Side-chain swaps in a minibinder against a DUF6573 family protein

The site on this target, a DUF6573 family protein from Actinomycetes, mixes nonpolar side chains with acidic, basic and neutral polar ones across helices and loops. The chemical problem is to exclude water from such a surface without leaving buried polar groups unpartnered. All structures and binding outcomes described here are computed estimates, and none has been measured.

Target sequence: MSDTDDLLARIEDDLSVSADAMRSVPLDEAPEEPAAEADPFGPLIHAYTRADAIRDGALVQVEEGIAGEAGFRVPVALTQAAWLDCVAWSDEDNRQTYQDQSGRLWDVLFMSRVAAARQAGANRVSVELYRVPKDGRSQAPKLARLVCVIGPGDNGEPVVTIMQPDED

Starting minibinder, 72 residues: GKSNYEIMKEEQKEEAEKLIDEVIELLKEISPKLQKMAIEYKKEFQKLKGPYSFILEQKLMLERIKKGLESQ

A model of the two together, with the target as the first chain:
């Protein structure tokens, strides 16, 4: 096969994968059943839970509608740092350039699903995406790196957390 | 609910549509053999509501490929 034919085949393969990524959810492995709340060591200082993190704003829970549209069948949250870097965009931020917060969120979710498909079976998935940095001056997207982590929630159910690479 | 593409603000929709058109033109410029793929790409991303970041990634990849071919 010529180098040109190899290149064209690569292009066709790369472009066709996006639809398949939307259909596949490699996250159907459930963690073990939630343990009974009993602790053999008796009462302990309450551990900081995922529910606590969402209540406190350290995690931003993604609405089920958009997460489901992106193909996630489990709860999804972003860390505050990932949210602020890649998603949050107020009307004030439009002085820098026009962006849409829901579109920025969609990019994060979609690129996480693409990355999961490319790294099938991994519980810790490196994600790359392009977003306009919230820096008061950038007009064009720049590369950002995130990590998509699949693990147990407070009740042992599978959940997804999307974070900056140095947060886990 | 509605697709993410349908709930995007009008400004973001216009930018995504421009980016899709740029990908299509790059495909045609790289090779006439990719004309069918360019048509399918447009249908796919209109229907799938492809995200800006993914479309941009594909554009950047195609630009590098095109530049590499021109330097041969």
């Amino acid at each position: 096969m010529s180098d040109t034919d190899d290149l064209l085949a690569r292009i066709e393969d790369d472009l066709s994968v996006s639809a398949d990524a939307m259909r596949s959810v490699p996250l159907d492995e459930a963690p073990e059943e939630p343990a009974a709340e009993a602790d053999p060591f008796g009462p302990l200082i309450h551990a900081y839970t995922r529910a606590d993190a969402i209540r406190d704003g350290a995690l931003v829970q993604v609405e089920e509608g958009i997460a489901g549209e992106a193909g996630f069948r489990v709860p999804v949250a972003l860390t505050q740092a990932a949210w602020l870097d890649c998603v949050a965009w107020s009307d004030e931020d439009n002085r820098q350039t026009y962006q849409d917060q829901s579109g920025r969120l969609w990019d994060v979710l979609f690129m996480s699903r693409v990355a999961a498909a490319r790294q099938a079976g991994a519980n810790r998935v490196s994600v790359e995406l392009y977003r306009v940095p919230k820096d008061g001056r950038s007009q064009a997207p720049k590369l950002a790196r995130l990590v998509c982590v699949i693990g147990p929630g407070d009740n042992g159910e599978p959940v997804v957390t999307i974070m900056q690479p140095d947060e886990d | 609910g509605k697709s993410n593409y349908e709930i995007m603000k009008e400004e973001q929709k216009e930018e995504a549509e421009k980016l899709i058109d740029e990908v299509i033109e790059l495909l045609k410029e790289i090779s006439p053999k990719l004309q069918k793929m360019a048509i399918e790409y447009k249908k796919e991303f209109q229907k799938l509501k492809g995200p800006y970041s993914f479309i941009l990634e594909q554009k950047l990849m195609l630009e590098r490929i095109k530049k590499g071919l021109e330097s041969q």

Each mutant is made from, and compared with, the best design so far. Residues belong to the binder unless identified as the target's.

1. With p.Ser53Glu and p.Leu60Tyr in place, the binder is predicted to underperform the starting design. The swaps add a negative charge and an aromatic ring to helix 3. Neither design can be placed reliably on the target, so contacts cannot explain the difference. Both swaps are dropped.

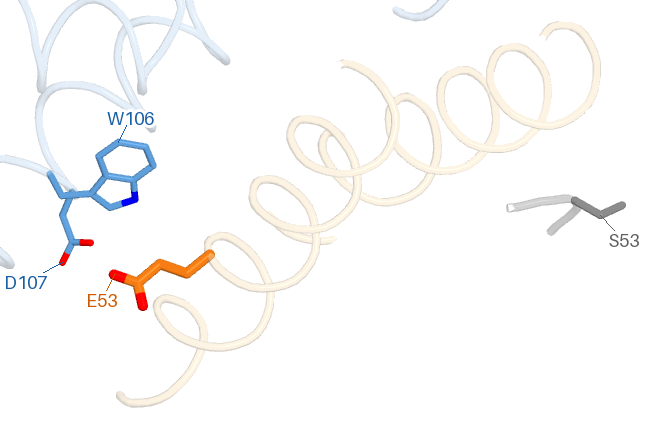
The p.Ser53Glu swap near target Trp106 and Asp107, with the old side chain gray, the new one orange and target residues blue. The close-ups each come from a single predicted structure, whose polar contacts are dashed; the description keeps to bonds found in a majority of the models.

2. The combination of p.Asn4Tyr, p.Gln12Val and p.Leu48Tyr is a predicted gain for binding. A defined complex emerges, with loop residue Tyr48 lying against target Met22 and Phe110, a nonpolar patch that plausibly suits its ring. In helix 1, Tyr4 only grazes target Thr97, Tyr98 and Gln139, and Val12 makes no persistent contact. Their contributions cannot be separated, and all three are carried forward.

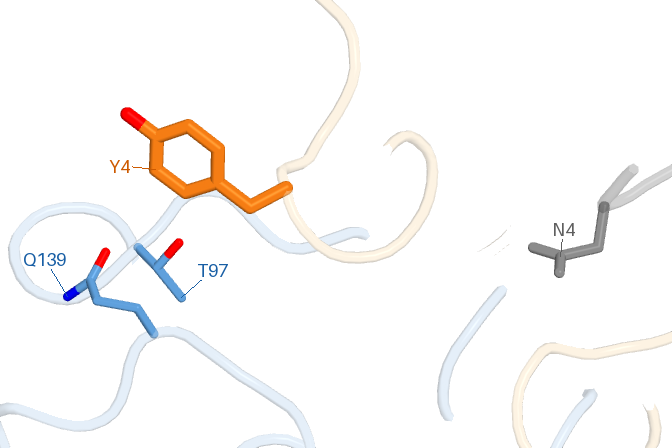
The p.Asn4Tyr swap with target Thr97 and Gln139.

3. All told, the p.Tyr5Gln, p.Ala38Arg mutant is expected to bind far more weakly. Tyr5 in helix 1 rests against target Gln99 and Pro141 and hydrogen-bonds to target Asp107 and the Tyr130 backbone. Glutamine lacks its reach and flat face, while arginine brings bulk and charge to a helix 2 position beside target Leu15. Either could explain why no reliable complex remains.

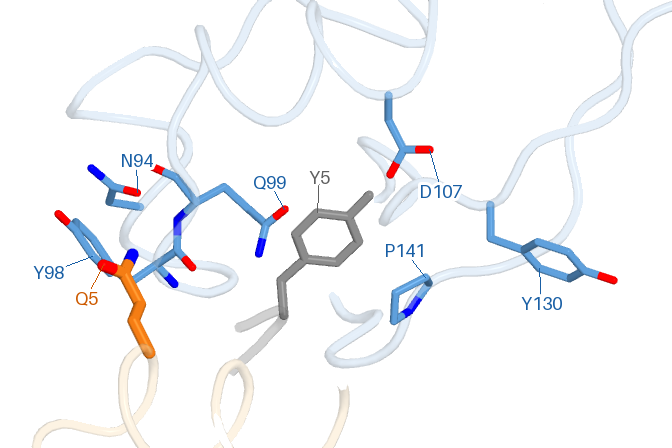
The p.Tyr5Gln swap with target Gln99, Asp107, Tyr130 and Pro141.

4. For p.Glu44Leu with p.Tyr48Asp, the computed call is much worse. Glu44 in helix 2 and Tyr48 both touch target Met22 beforehand, and the ring also covers target Phe110. The mutant has no dependable placement. A short carboxylate is probably poor cover for that patch in this design, although Leu44 may share the blame.

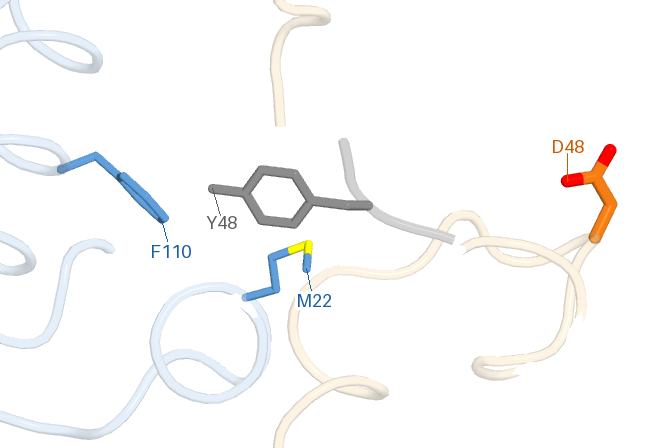
The p.Tyr48Asp swap beside target Met22 and Phe110.

5. Under p.Ile30Met and p.Gly50Met, the predicted affinity moves sharply upward. Loop residue Gly50 has no lasting contact, whereas Met50 lays a flexible, nonpolar chain on target Met22 and Phe110. Tyr48 trades target Phe110 for target Arg23, and Glu44 leaves target Met22 to form a salt bridge with the same arginine. In helix 1, Met30 only brushes target Thr4 and Leu8, while Ser31 takes up the packing on that leucine that Ile30 supplied. Met50 seems the likelier contributor, though it is not tested alone. Both swaps are kept.

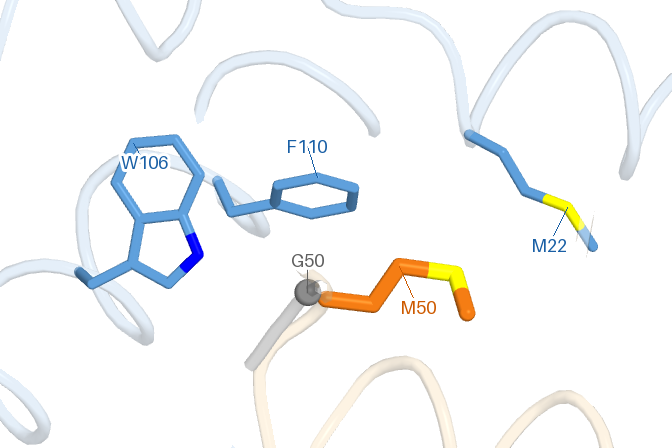
The p.Gly50Met swap with target Met22, Trp106 and Phe110.

6. Relative to the best design so far, p.Tyr48Phe with p.Ile65Met is predicted to strongly disfavor complex formation. One swap removes a hydroxyl from the ring on target Met22 and Arg23. The other replaces a branched helix 3 side chain on target Ile11 with a longer, more flexible one. The mutant finds no reliable orientation, and this pair alone cannot show which swap is responsible.

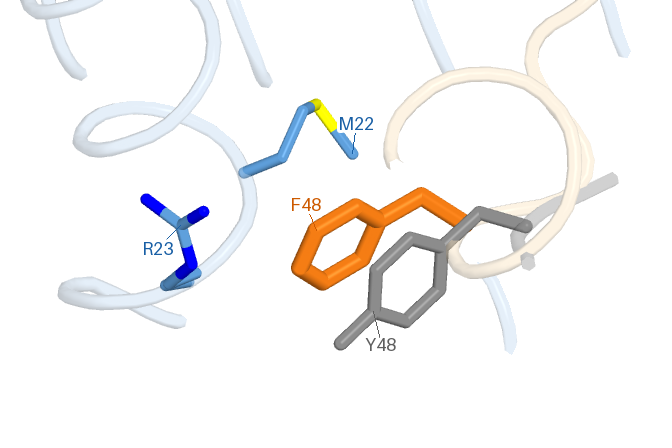
The p.Tyr48Phe swap beside target Met22 and Arg23.

7. With p.Phe54Val, p.Leu56Ile and p.Gly68Trp in helix 3, the modelled binder falls far short of the best design so far. Phe54 spans target Ala21, Met22, Phe110, Met111 and Val114, of which valine reaches only Met111. Ile56 keeps target Tyr130 and adds Pro141, and Trp68 turns a glancing contact with target Leu7 into packing on Leu7, Arg10 and Ile11. The binder shifts, pairing Arg64 with target Asp14 but taking Met8 off target Ala140 and Pro141. The new contacts apparently cannot repay these losses.

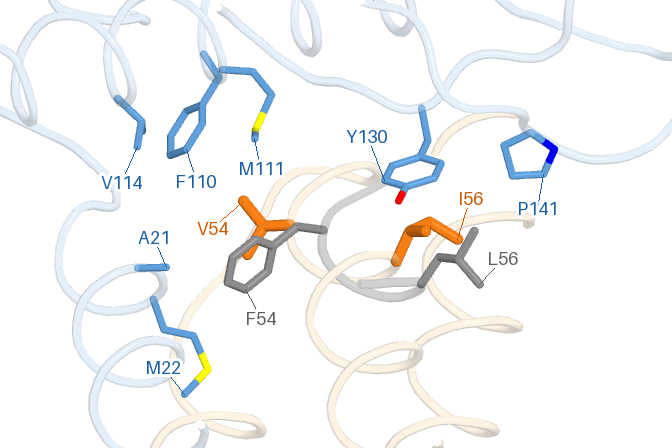
The p.Phe54Val and p.Leu56Ile swaps with target Met22, Phe110, Met111, Tyr130 and Pro141.

8. The pair p.Tyr52Gln and p.Leu69Arg is a large predicted loss for binding. Gln52 keeps the hydrogen bond from its backbone to target Asp107 but loses the ring's contacts with target Tyr130 and Pro141. Leu69 sits against target Ile11, whereas Arg69 merely skims target Leu7. Met50 also leaves target Phe110. Thinner nonpolar packing at both ends of helix 3 probably outweighs the contacts gained elsewhere.

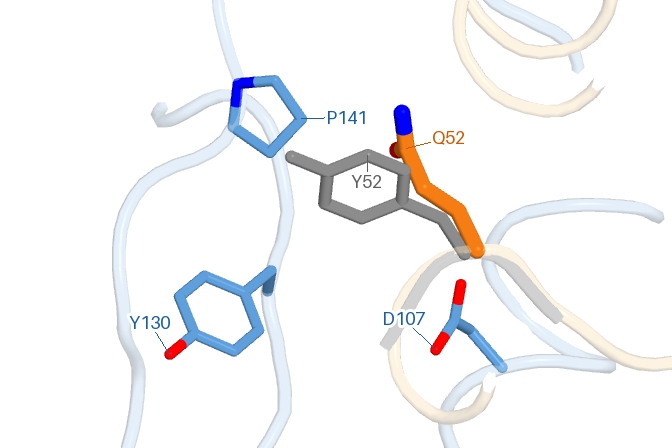
The p.Tyr52Gln swap with target Asp107, Tyr130 and Pro141.

9. Overall, the p.Tyr4Val, p.Phe54Glu mutant is computed to bind much more weakly. Tyr4 shares a backbone hydrogen bond with target Tyr98 and leans on target Gln139 and Ala140, for which valine offers less surface. Glu54 would put a charge into the nonpolar cluster around target Phe110. Dehydrating it is probably costly, though either swap may contribute to the loss of a defined complex.

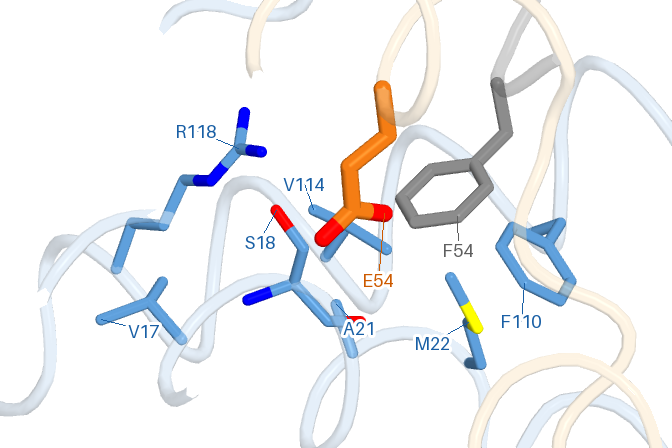
The p.Phe54Glu swap with target Ala21, Met22, Phe110 and Val114.

10. For p.Leu34Gln, p.Phe54Tyr and p.Leu56Val, the predicted call is far worse. Leu34 in helix 2 fits against target Leu8, Ile11 and Glu12, and glutamine makes that contact more polar. Tyr54 adds a hydroxyl in nonpolar surroundings, and Val56 shortens the side chain on target Tyr130. Each is a plausible liability, but the mutant's placement is too uncertain to distinguish them.

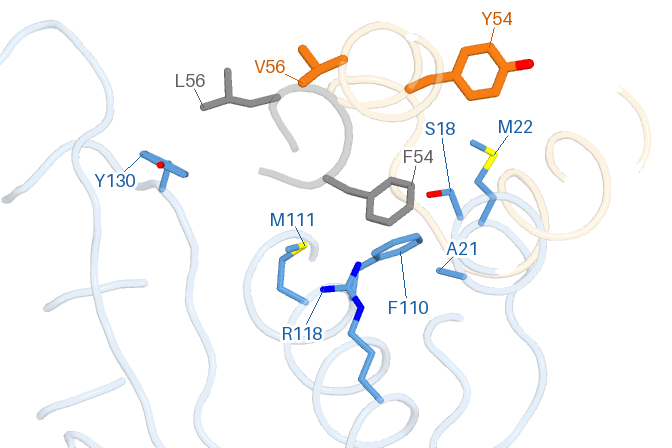
The p.Phe54Tyr and p.Leu56Val swaps with target Met22, Phe110, Met111 and Tyr130.

11. Under p.Ser31Met, p.Met37Tyr and p.Met50Val, the modelled affinity drops steeply. Beforehand, Ser31 touches target Leu8, Met37 in helix 2 lies along target Glu12 and Leu15, and Met50 bridges target Met22 and Phe110. No trustworthy complex survives. Valine may be too short to form the bridge, and the two larger residues may crowd the target helix.

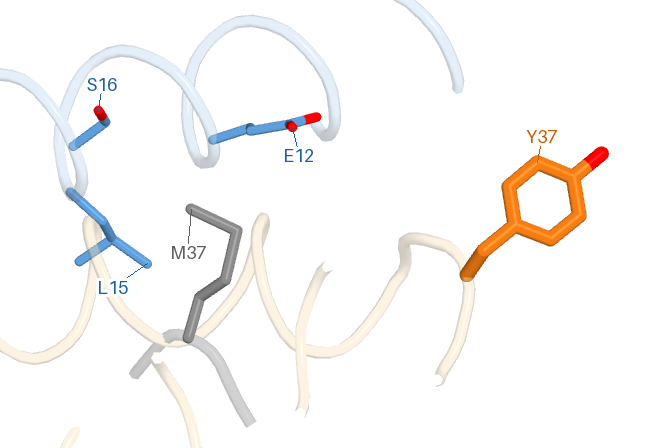
The p.Met37Tyr swap beside target Glu12, Leu15 and Ser16.

12. Compared with the best design so far, p.Ala38Lys, p.Phe54Tyr and p.Glu57Trp are expected to greatly hinder complex formation. Tryptophan cannot reproduce the salt bridge from Glu57 in helix 3 to target Arg118. Lysine adds charge near target Leu15, and position 54 again acquires a hydroxyl. The mutant has no well-defined placement, so each swap's share is unresolved.

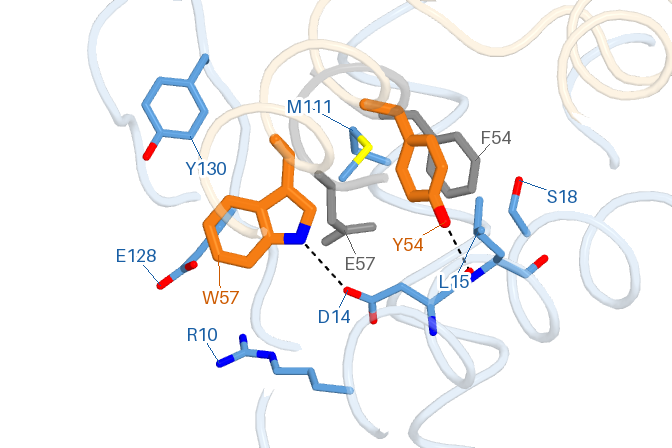
The p.Phe54Tyr and p.Glu57Trp swaps with target Asp14, Ser18, Met111 and Tyr130.

13. With p.Glu44Gln and p.Tyr48Glu in place, the binder is predicted to roughly match the best design so far. Gln44 gives up the salt bridge to target Arg23 but lies against both that residue and target Met22. Glu48 retains only the Met22 contact. A ring at position 48 thus seems dispensable here, perhaps because Met50 now covers target Phe110, as it could not in mutant 4. Neither swap is kept.

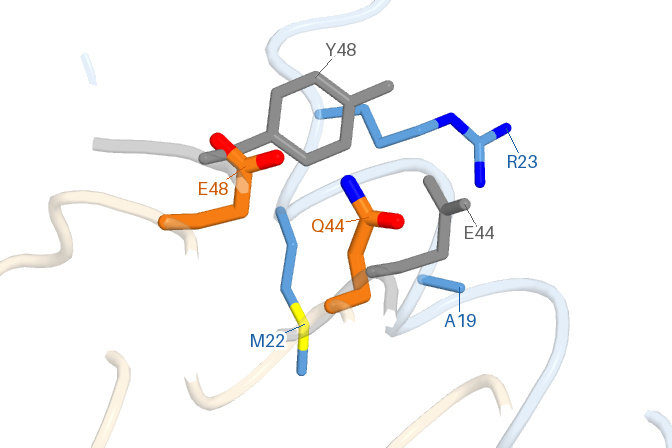
The p.Glu44Gln and p.Tyr48Glu swaps with target Ala19, Met22 and Arg23.

14. Combining p.Ser3Phe and p.Tyr41Asp is a heavy computed loss for binding. Ser3 sits in a loop against target Tyr98 and Gln99, where phenylalanine may not fit. Tyr41 in helix 2 covers target Leu15, Ser18 and Met22, a largely nonpolar stretch that a short, charged aspartate probably serves poorly. The binder can no longer be positioned with confidence.

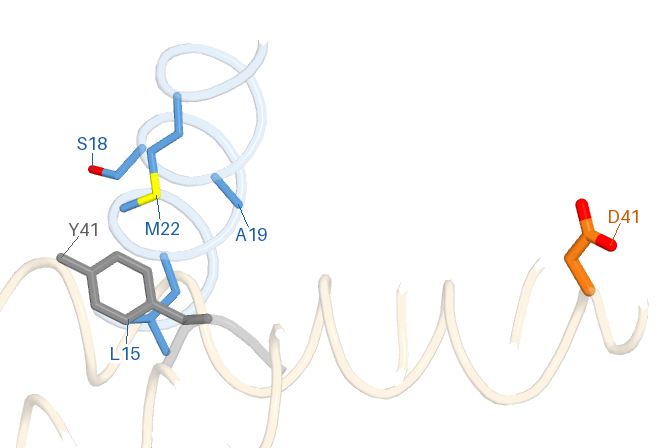
The p.Tyr41Asp swap with target Leu15, Ser18, Ala19 and Met22.

15. All told, the p.Glu6Leu, p.Leu34Met mutant is predicted to bind far more weakly. Leu6 removes a negative charge in helix 1 near target Asp100 but makes no stable contact. Met34 keeps target Leu8 and loses target Ile11 and Glu12. The binder shifts, gaining a salt bridge from Lys33 to target Asp5 while breaking the hydrogen bond from Tyr5 to target Asp107. Any relief of repulsion seems outweighed, possibly because branched leucine fits position 34 better.

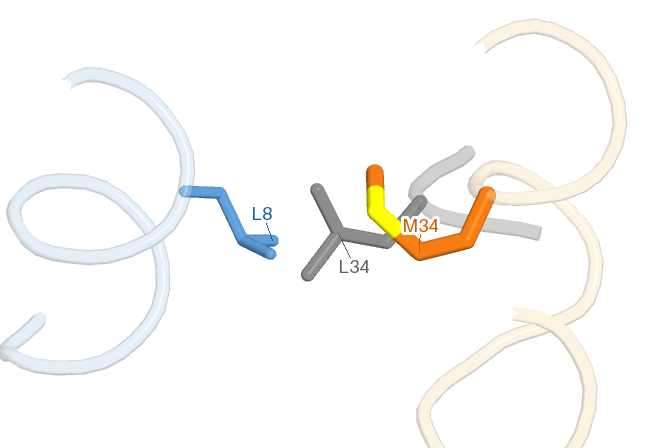
The p.Leu34Met swap beside target Leu8.

16. For p.Tyr4Met with p.Phe54Tyr, the modelled verdict is much worse. The ring beside target Gln139 and Ala140 is removed, the ring between target Met22 and Phe110 becomes more polar, and no reliable complex results. Every mutant with Tyr54 fares badly, which suggests a poorly accommodated hydroxyl, although other swaps always accompany it.

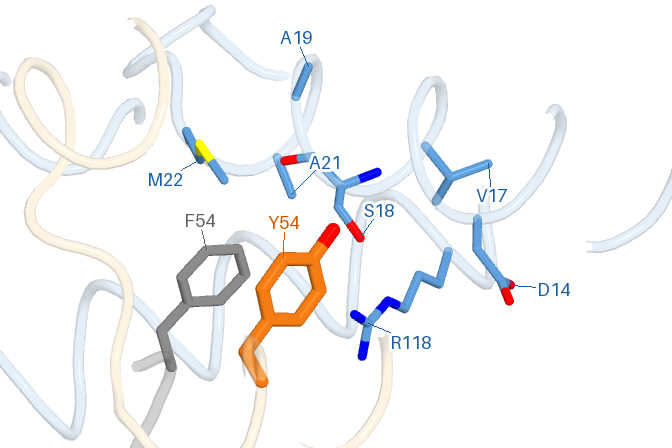
The p.Phe54Tyr swap with target Ser18, Ala21, Met22 and Arg118.

17. Under p.Met37Tyr and p.Phe54Val, the expected affinity moves far downward. A rigid ring replaces the flexible chain on target Glu12 and Leu15, and valine probably underfills the space among target Ala21, Met22, Phe110 and Val114. The binding mode becomes uncertain. Both swaps also occur in earlier unfavorable mutants, but neither is tested alone.

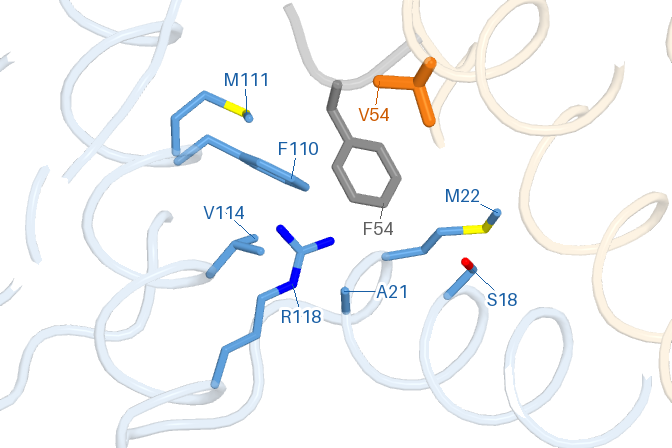
The p.Phe54Val swap with target Ala21, Met22, Phe110, Met111 and Val114.

18. Relative to the best design so far, p.Tyr48Phe with p.Met61Leu is predicted to favor complex formation. Phe48 holds target Met22 and Arg23 without the hydroxyl. Leu61 in helix 3 keeps target Asp14 but loses target Ser18, and Phe54 loses target Met111, so the contacts do not explain the gain. The result does suggest that p.Ile65Met is the main liability in mutant 6. Phe48 and Leu61 are carried forward.

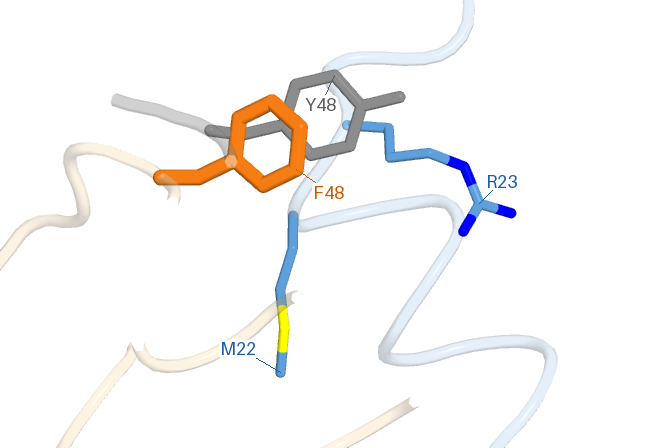
The p.Tyr48Phe swap with target Met22 and Arg23.

19. With p.Ser31Arg, p.Ala38Leu and p.Leu69Tyr in place, the binder is computed to underperform the best design so far. Arg31 trades target Leu8 for a salt bridge with target Asp5. Leu38 meets target Leu8, whereas alanine only grazes target Leu15. Tyr69 leaves target Ile11 to touch target Thr4 and hydrogen-bond to Asp5. As the binder shifts, Leu34 loses target Ile11 and Glu12, and Lys33 loses its salt bridge to that glutamate. The new polar pairs apparently do not compensate.

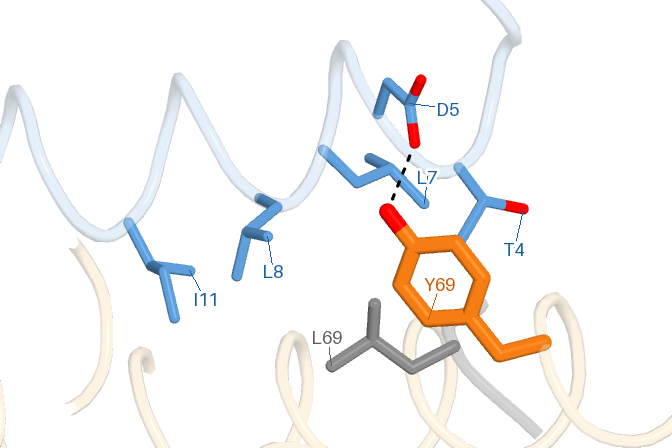
The p.Leu69Tyr swap with target Thr4, Asp5, Leu7, Leu8 and Ile11.

The best design overall is mutant 18, which is predicted to bind far better than the starting design and has a confidently modelled interface. Relative to the start, it carries p.Asn4Tyr, p.Gln12Val, p.Ile30Met, p.Leu48Phe, p.Gly50Met and p.Met61Leu.

Final sequence: GKSYYEIMKEEVKEEAEKLIDEVIELLKEMSPKLQKMAIEYKKEFQKFKMPYSFILEQKLLLERIKKGLESQ

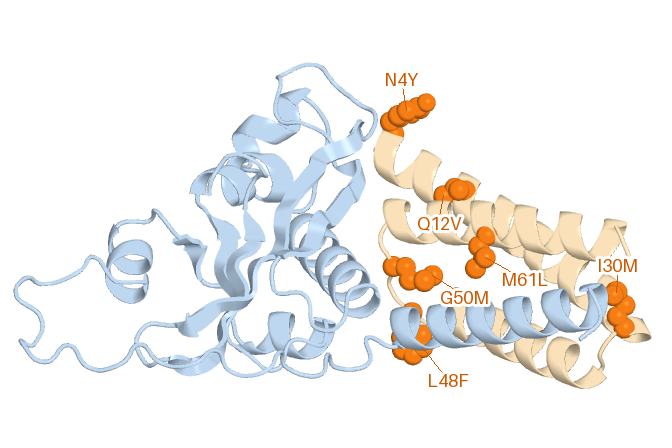
The whole final complex, with the target pale blue, the binder pale orange and side chains that differ from the start as orange spheres.

The predictions favor a binder that surrounds target Met22 and Phe110 with large, mostly nonpolar side chains: phenylalanine at 54, methionine at 50, and aromatic rings at 41 and 45. Position 48 holds phenylalanine in the best design but seems more permissive once Met50 is present. On one flank, Leu34, Met37, Ile65 and Leu69 supply nonpolar packing along target Leu8, Ile11 and Leu15, with small residues at 31 and 38. On the other, Tyr4, Tyr5, Met8 and Tyr52 cover the target loop from Gln139 to Pro141. Polar groups are favored where they have partners, as with Tyr5 and target Asp107, Lys33 and target Glu12, and Glu57 and target Arg118, although the bridge from Glu44 to target Arg23 appears replaceable.

Because the swaps come in groups, advice on single positions is an inference. The predictions disfavor a smaller or more polar residue at 54, removal of the rings at 5, 41 and 52, bulky residues at 38, and new peripheral contacts gained at the expense of established nonpolar packing.